# A nanobody against a HutD family protein

The target is a HutD family protein from Burkholderiaceae. The nanobody's site spans several of its strands and the neighbouring loops, a mixed surface of charged, aromatic and aliphatic side chains.

Target sequence: MSPTLIRGAALVASPWKNGGGITREVASCAYEWRVSIADIDRDGPFSRFDGIDRLLIVLDGAGMTLGAGVLGEFDVASFPGEAPVTAHLANGPVRVFNLMTYRGAARASVDIVRAPGRRTLAADTVLLLCAQGSVEVQAGPACIALTPLDTLRIDRTNPVEIAIEGDGVLVCTSLDTEADS

Starting nanobody: QVQLQESGGGLVQPGGSLRLSCAASGRTPSNSVMGWFRQAPGKGREFVASISRDGGTIDYTDSVKGRFTISRDNAKNTMYLQMNNLKPEDTATYYCARDDFGSDTYSAVVYDHWGQGTQVTVSS

Modelled complex:
Amino acid sequence: MSPTLIRGAALVASPWKNGGGITREVASCAYEWRVSIADIDRDGPFSRFDGIDRLLIVLDGAGMTLGAGVLGEFDVASFPGEAPVTAHLANGPVRVFNLMTYRGAARASVDIVRAPGRRTLAADTVLLLCAQGSVEVQAGPACIALTPLDTLRIDRTNPVEIAIEGDGVLVCTSLDTEADS
Amino acid sequence: QVQLQESGGGLVQPGGSLRLSCAASGRTPSNSVMGWFRQAPGKGREFVASISRDGGTIDYTDSVKGRFTISRDNAKNTMYLQMNNLKPEDTATYYCARDDFGSDTYSAVVYDHWGQGTQVTVSS
């Protein structure tokens, strides 16, 4: 396999039209899924998306209320894109991991790994995003150092074992194209 | 596979008009946003206009407001840009693009598919 390193410093900051935050797209697969990092600077409603399942993880900040749920650092919220949710920041800006999948086109799972650690991941695409600190990731013959917002992308159908060293936190996302049956 | 094909570019004098078309093939996602971007020589791609699938959300960059009109015919899977009162600073290669997730940003990076571009030259 040939992992792709996506450096956090190379991610393009895309301000929201309403000025309430910034999105950095990390990776996507057209019509299937998109992973992004958002910096939310003020309270506000989330856009609605037909046919989309959403997963959010707070990566940094004092947290927020999202609808009825309270989210602190590394709490996970899953909800349908059609849901009318509003974010209320607890104290200052919040950085979130945002995963969108078109329902029926892709399926995703997420695992949060604190270094050191090991995981065996099996998916069409695996994204290893460094959320905090520094990690060194061994994936097959590759050994790659990650700092916050760096992501290692692995596209394979075979299981991959990863070994994680250092003092950081990794958000491991497994993404599969949904087979209709 | 999604393919986007622009047409309708050309050479016009200041104050003139052109209508650009973008024909799309393939499946169109429910949240898709289509947009026009332009790139002048030596510059990056600049947002011009965008339109949601149902036409209910339309945005323009400030320099084209009142002069350009974006529209969309979903039955023909085609997007249009009517450009009136053209100015020399509108000279650029114009690209159509599609964002499959319909992000609330003007940034080119969120657009998943791009056409090859059509040249618009406004020359006095």

Every structure and binding outcome here is computed, with nothing measured. Residues are numbered sequentially along each chain, without an antibody numbering scheme. Mutations are always in the binder. Each variant is built on and compared with the working design, the best so far, which changes only where stated.

## The CDR1 and CDR3 loops

Is P29K+D100V+H113N worth synthesizing if my goal is tighter binding? Binder Pro29 rests on target Tyr31 and Tyr102, Asp100 hydrogen-bonds to both, and His113 grazes target Ala30.

Prediction: No, it probably binds far worse. No reliable pose emerges. Losing proline's rigidity or aspartate's hydrogen bonding could unsettle the loops beside the tyrosines, but the mutations cannot be separated.

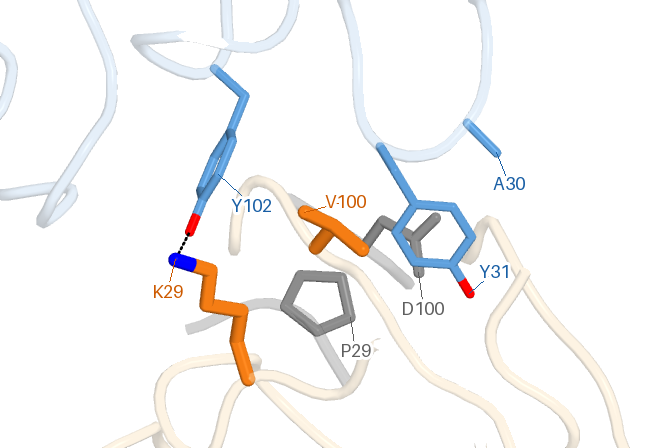
D100V and P29K near target Ala30, Tyr31 and Tyr102, with old side chains in gray, new ones in orange and target residues in blue. Each close-up shows one of several predicted models, with close polar atoms joined by dashes; the discussion ignores those that don't recur across predictions.

Does S30R+V109T+V110F make this a better binder? Binder Ser30 hydrogen-bonds to the backbone of target Asp50, Val109 touches target Val12, and Val110's backbone bonds to target Arg34.

Prediction: No, it is about the same. Arg30 lies against Asp50 and Thr109 stays on Val12. Phe110 keeps the backbone bond and spreads over target Thr23, Arg24, Glu25 and Arg34. Binder Thr105 loses its bond to target Pro15, and Ser107 its packing on target Ser14, so gains and losses may cancel.

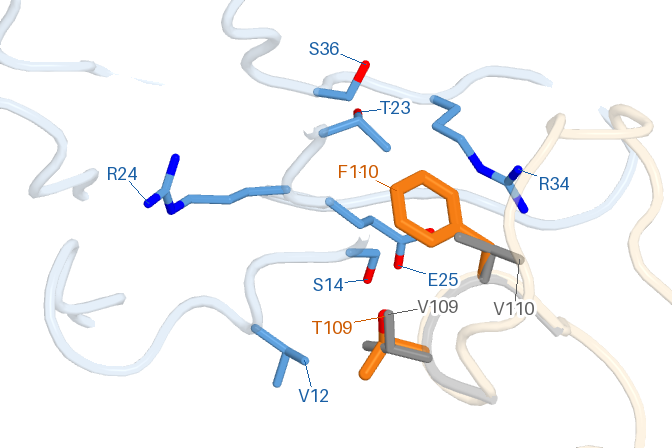
V110F and V109T beside target Val12, Thr23, Glu25 and Arg34.

If Y106G+V110L were made, would it lose grip on the target? Binder Tyr106 leans on target Lys17, and Val110 bonds to target Arg34 through its backbone.

Prediction: Yes, its grip would loosen. Leu110 adds contact with target Ser14 and Glu25, but Gly106 hardly reaches Lys17. Binder Asp104 trades its backbone bond to that lysine for a salt bridge. Replacing a ring with flexible glycine may cost more than these new contacts return.

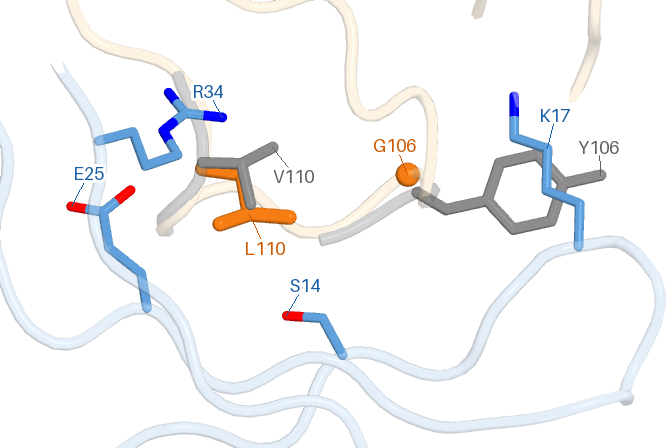
V110L and Y106G with target Ser14, Lys17, Glu25 and Arg34.

## Around the target's tyrosines and its flanking loops

Is R27S+P29K+D59L worth making for tighter binding? Binder Arg27 and Pro29 sit against target Tyr31, with Pro29 also on target Tyr102. In CDR2, Asp59 forms a salt bridge with target Lys17.

Prediction: No, expect much weaker binding. The model cannot place this variant with confidence. Leucine cannot pair with lysine's charge, and the CDR1 mutations may remove cover from Tyr31, so both ends of the site could suffer.

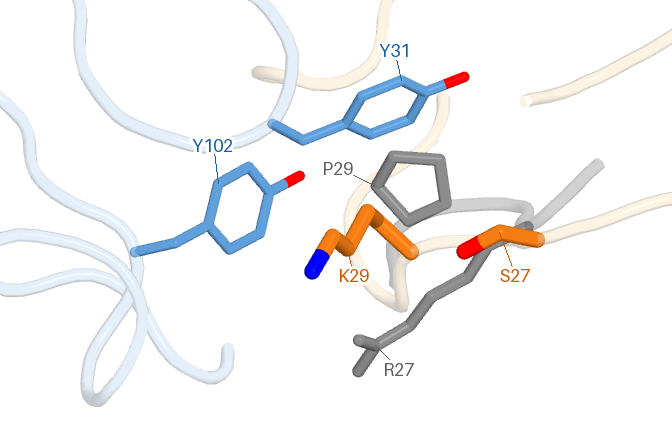
P29K and R27S next to target Tyr31 and Tyr102.

Does N31Y+D112E improve the binder? Binder Asn31 touches target Phe49 and hydrogen-bonds to target Tyr102 and the Asp50 backbone. Asp112 pairs with target Arg34 but lies near the like-charged target Glu25.

Prediction: No, it makes a far worse one. There is no dependable pose to inspect. Tyrosine may be too bulky for the asparagine's place, while glutamate keeps a negative charge that Glu25 could repel.

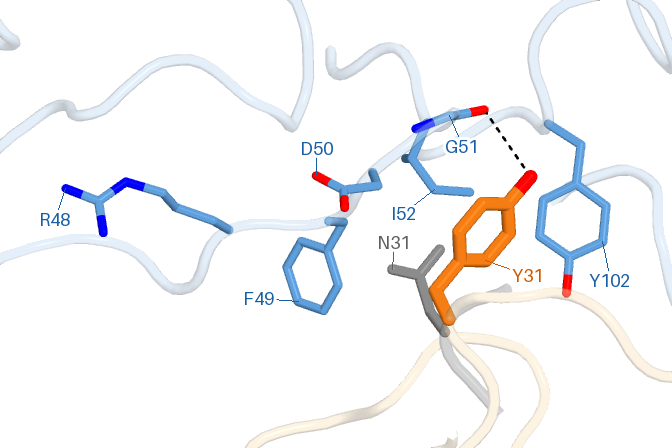
N31Y among target Phe49, Asp50, Ile52 and Tyr102.

Would R27H+F101R+G102R loosen the binder's hold? Binder Arg27 touches target Tyr31, and Gly102 brushes target Phe49. Phe101 nestles among target Trp33, Arg34, Ile52, Met100 and Tyr102.

Prediction: Yes, its hold would loosen greatly. No convincing complex forms. Putting arginines into a largely hydrophobic pocket that already has Arg34 on its wall is a plausible cause.

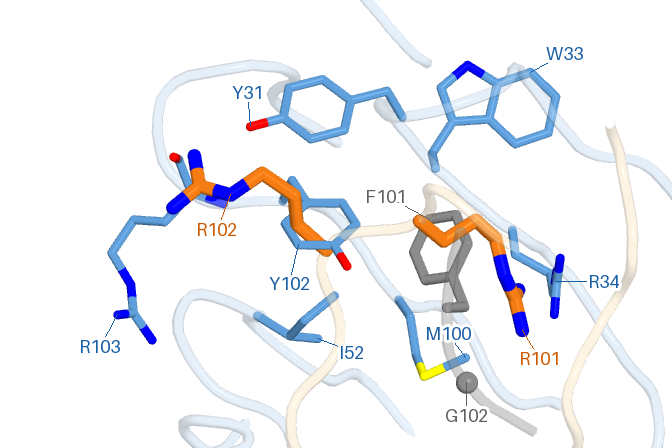
F101R and G102R, laid onto the earlier design's pose, near target Trp33, Arg34, Ile52, Met100 and Tyr102.

Should I synthesize S30R+T105V for tighter binding? Binder Ser30 bonds to the backbone of target Asp50. Thr105 touches target Ser14 and bonds to the backbone of target Pro15.

Prediction: No, it probably binds worse. Arg30 gains a salt bridge with Asp50, and Val105 contacts Ser14 and target Trp16, but the Pro15 bond is gone. Valine has threonine's shape without its hydroxyl, which may matter here, though the earlier S30R-containing variant lost that bond without an overall penalty.

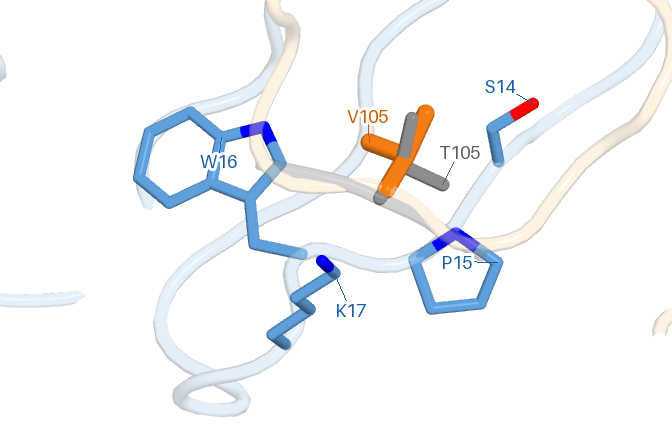
T105V against target Ser14, Pro15, Trp16 and Lys17.

Does P29K+F101Y make a better binder? Binder Pro29 lies on target Tyr31 and Tyr102, and Phe101 fills the pocket beside target Trp33.

Prediction: No, a much worse one. The pose is too uncertain to read. The pocket may not accommodate an added hydroxyl, but every variant containing P29K has lost its pose, so the tyrosine cannot be singled out.

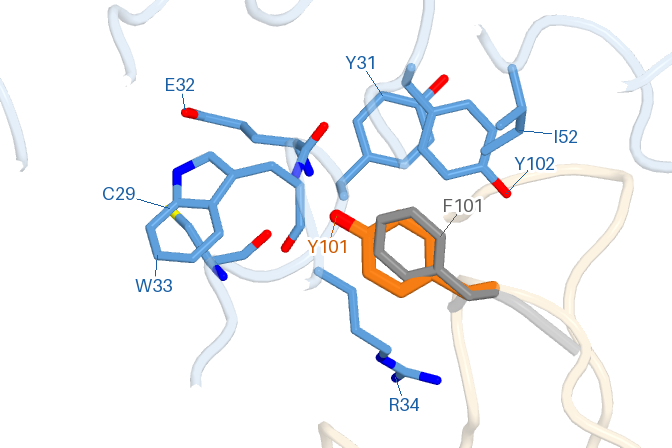
F101Y, laid onto the earlier design's pose, with target Trp33, Arg34, Ile52 and Tyr102.

## CDR3 across the strands, with CDR1 alongside

If V110M+D112H were made, would it lose grip? Binder Val110 bonds to target Arg34 through its backbone. Asp112 forms a salt bridge with that arginine while sitting close to target Glu25.

Prediction: No, its grip would tighten. Met110 stretches over target Ser14, Glu25 and Arg34, and His112 packs against and hydrogen-bonds to Glu25. Removing a charge repulsion and adding flexible packing likely outweigh the lost salt bridge. Both mutations enter the working design.

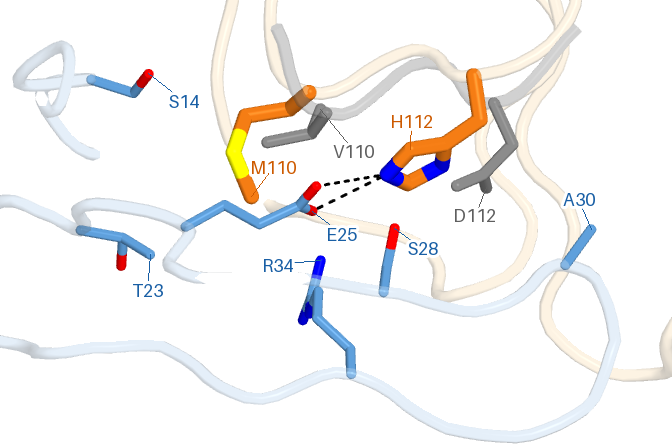
V110M and D112H with target Ser14, Glu25 and Arg34.

Is S30K+F101L worth synthesizing for tighter binding? Binder Ser30 bonds to the backbone of target Asp50. Phe101 occupies its pocket and now also touches target Glu32.

Prediction: No, it probably binds far worse. Lys30 merely rests on Asp50. Leu101 keeps target Arg34, Ile52 and Met100 but misses Glu32, Trp33 and Tyr102, and binder Pro29 and Asn31 lose interactions with Tyr102 too. Leucine seems too small to replace the flat ring.

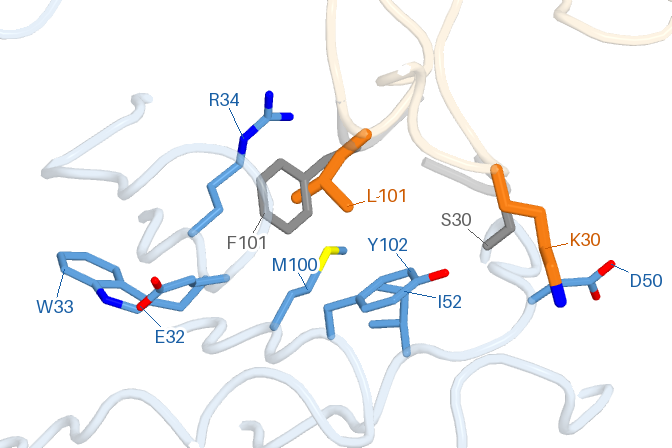
F101L and S30K near target Trp33, Arg34, Asp50, Ile52, Met100 and Tyr102.

Does N31S+D104E make this a better binder? Binder Asn31 packs against target Phe49 and Tyr102, bonding to Tyr102 and the target Asp50 backbone. Asp104 touches target Lys17 and shares a backbone hydrogen bond with it.

Prediction: Yes, it does. Ser31 keeps Phe49, the Asp50 bond and its own backbone bond to Tyr102, but gives up the side-chain bond to that tyrosine. Glu104 retains the Lys17 backbone bond and also hydrogen-bonds to target Ser47. Glutamate's extra reach may help, with serine small enough to fit. Both mutations are carried forward.

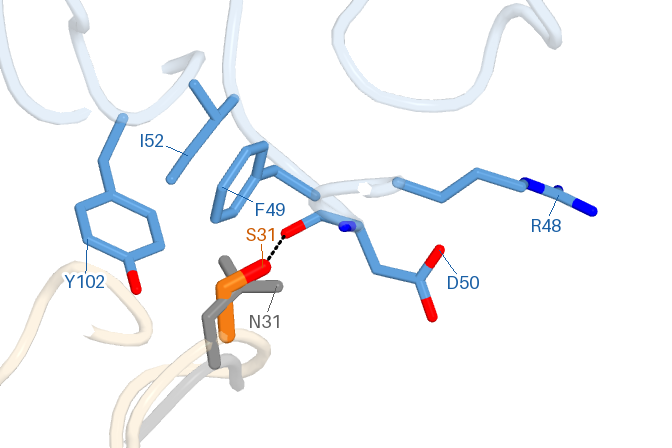
N31S beside target Phe49, Asp50 and Tyr102.

Would T105Q+M110L weaken the grip? Binder Thr105 now lies along target Ser14, Pro15 and Trp16, while Met110 covers target Glu25 and Arg34.

Prediction: Yes, the grip would be much looser. Gln105 bonds to target Thr23 but leaves Pro15, and Leu110 touches only Ser14. Branched leucine may cover the strands less readily than methionine, although the longer residue at 105 could share the blame.

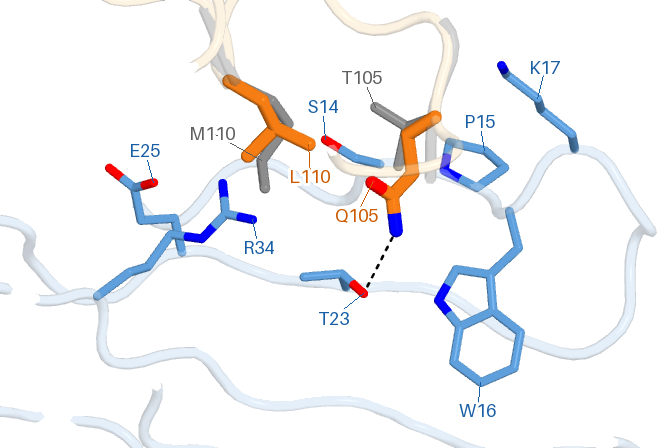
T105Q and M110L with target Ser14, Pro15, Trp16, Thr23, Glu25 and Arg34.

## The Trp33 pocket and its surroundings on the target

Is G26S+S30R+F101I a variant to make for tighter binding? Binder Gly26 skims target Tyr31, Ser30 touches and bonds to target Asp50, and Phe101 sits in the pocket.

Prediction: No, it is likely to bind far more weakly. Ser26 bonds to Tyr31, but binder Arg27 loses its hold there, and Arg30 only packs against Asp50. Ile101 keeps target Arg34, Met100 and Tyr102 while losing Glu32, Trp33 and Ile52. As with leucine, an aliphatic side chain appears to underfill the pocket.

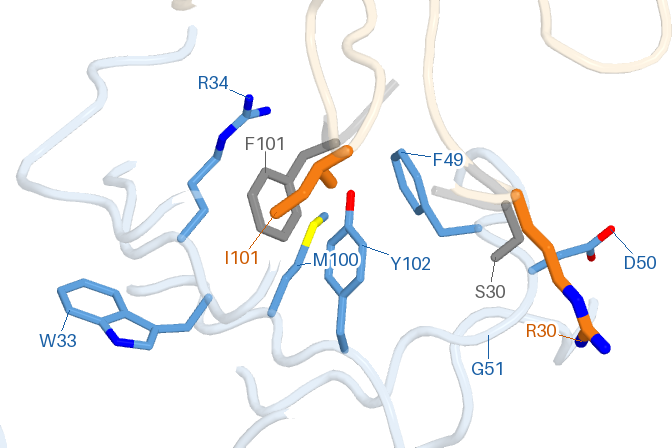
F101I and S30R near target Trp33, Arg34, Asp50, Met100 and Tyr102.

Does D100L+F101E give a better binder? Binder Asp100 hydrogen-bonds to target Tyr31 and Tyr102, next to Phe101 in the pocket.

Prediction: No, a far worse one. The loop shifts so that Leu100 meets target Phe49, Ile52, Met100 and Tyr102, while Glu101 pairs with target Arg34 and bonds to target Asn98. These contacts apparently cannot make up for the lost ring and the bonds at position 100.

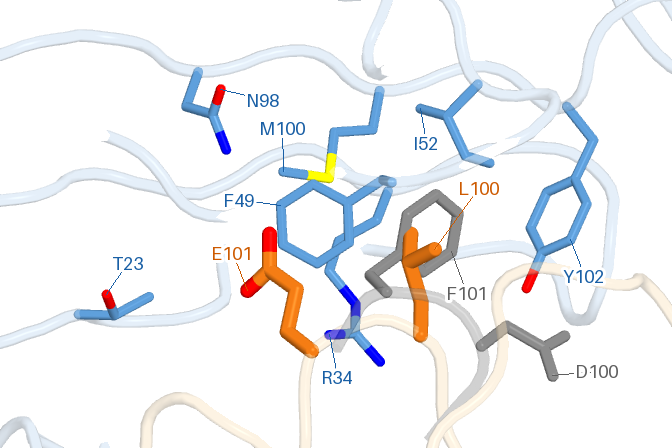
F101E and D100L, with the old binder laid onto the new pose, near target Arg34, Phe49, Ile52, Asn98, Met100 and Tyr102.

If S30R+R98L+V109A were made, would it lose grip? Binder Ser30 bonds to the backbone of target Asp50, Arg98 bonds to target Tyr31, and Val109 touches target Val12.

Prediction: No, it would hold more tightly. Arg30 packs against Asp50, Ala109 still reaches Val12, and Leu98 has no lasting target contact. Binder Val2 gains a backbone bond to Tyr31, and binder Ser50 bonds to target Lys17. The loops may settle differently, but the mutated residues' own contacts do not explain the gain. All three mutations join the working design.

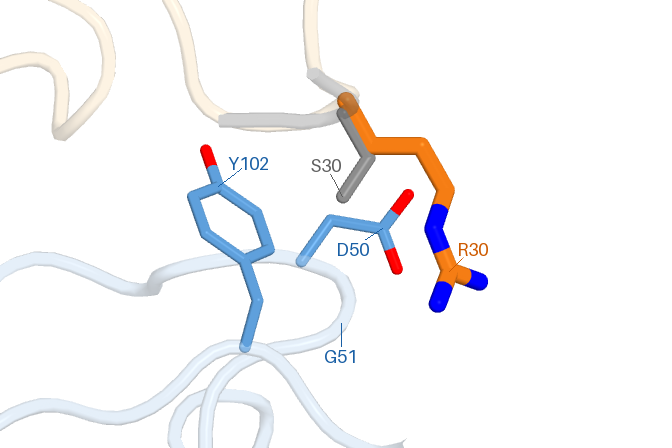
S30R with target Asp50, Gly51 and Tyr102.

Is M110S+H112Y worth synthesizing for tighter binding? Binder Met110 covers target Ser14, Glu25 and Arg34, with a backbone bond to Arg34. His112 hydrogen-bonds to Glu25.

Prediction: No, it probably binds much worse. Ser110 only grazes Ser14 and Arg34, and Tyr112 finds no steady partner. Serine is probably too short and tyrosine poorly fitted, so neither engages Glu25.

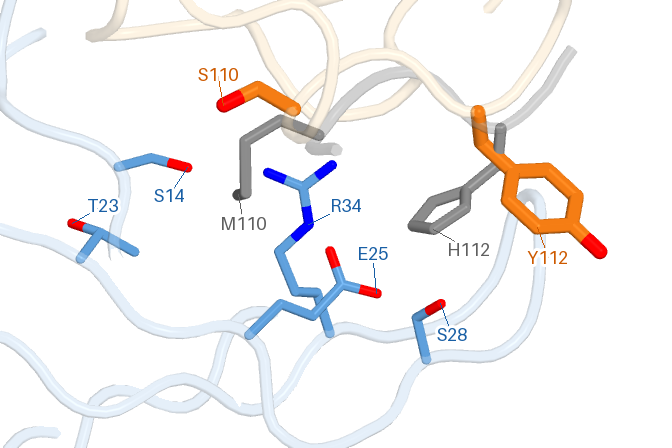
M110S and H112Y near target Ser14, Glu25 and Arg34.

## The whole interface

The best design carries S30R+N31S+R98L+D104E+V109A+V110M+D112H. It has a confident modelled interface and is predicted to bind far better than the starting nanobody.

Final sequence: QVQLQESGGGLVQPGGSLRLSCAASGRTPRSSVMGWFRQAPGKGREFVASISRDGGTIDYTDSVKGRFTISRDNAKNTMYLQMNNLKPEDTATYYCALDDFGSETYSAAMYHHWGQGTQVTVSS

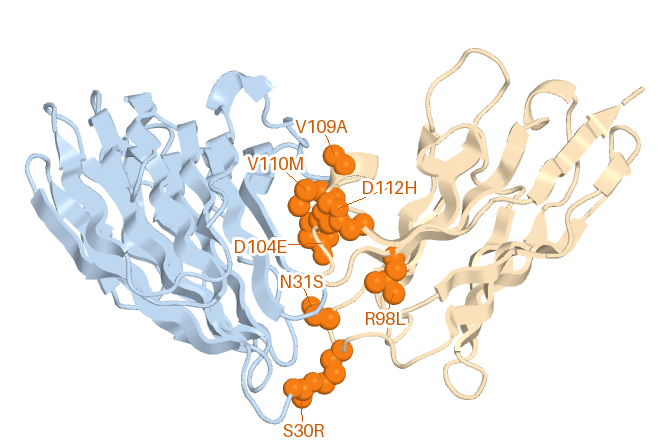
The whole final complex, with the target in pale blue, the binder in pale orange and side chains that differ from the start as orange spheres.

What does this target want from a binder? The predictions favor phenylalanine at binder position 101, filling the pocket of target Trp33, Arg34, Ile52, Met100 and Tyr102. Beside it, Asp99 and Asp100 pair with target Arg34, and Pro29 rests on target Tyr31 and Tyr102. A small polar residue suits binder position 31.

On the strands, they favor a long, flexible methionine at binder position 110 together with histidine at 112, facing target Glu25. Along the target loop from Ser14 to Lys17, they favor keeping binder Thr105, Tyr106 and Asp59, with Glu104 reaching toward target Ser47. Positions 30 and 109 look more tolerant, and arginine at 30 appears in variants with better, unchanged and worse predictions.

The modelled results argue against replacing Phe101, and against lysine at 29, a bulky ring at 31, glycine at 106, leucine or serine at 110, and an acid or tyrosine at 112. Because every mutation came with others, these preferences are inferences from combinations.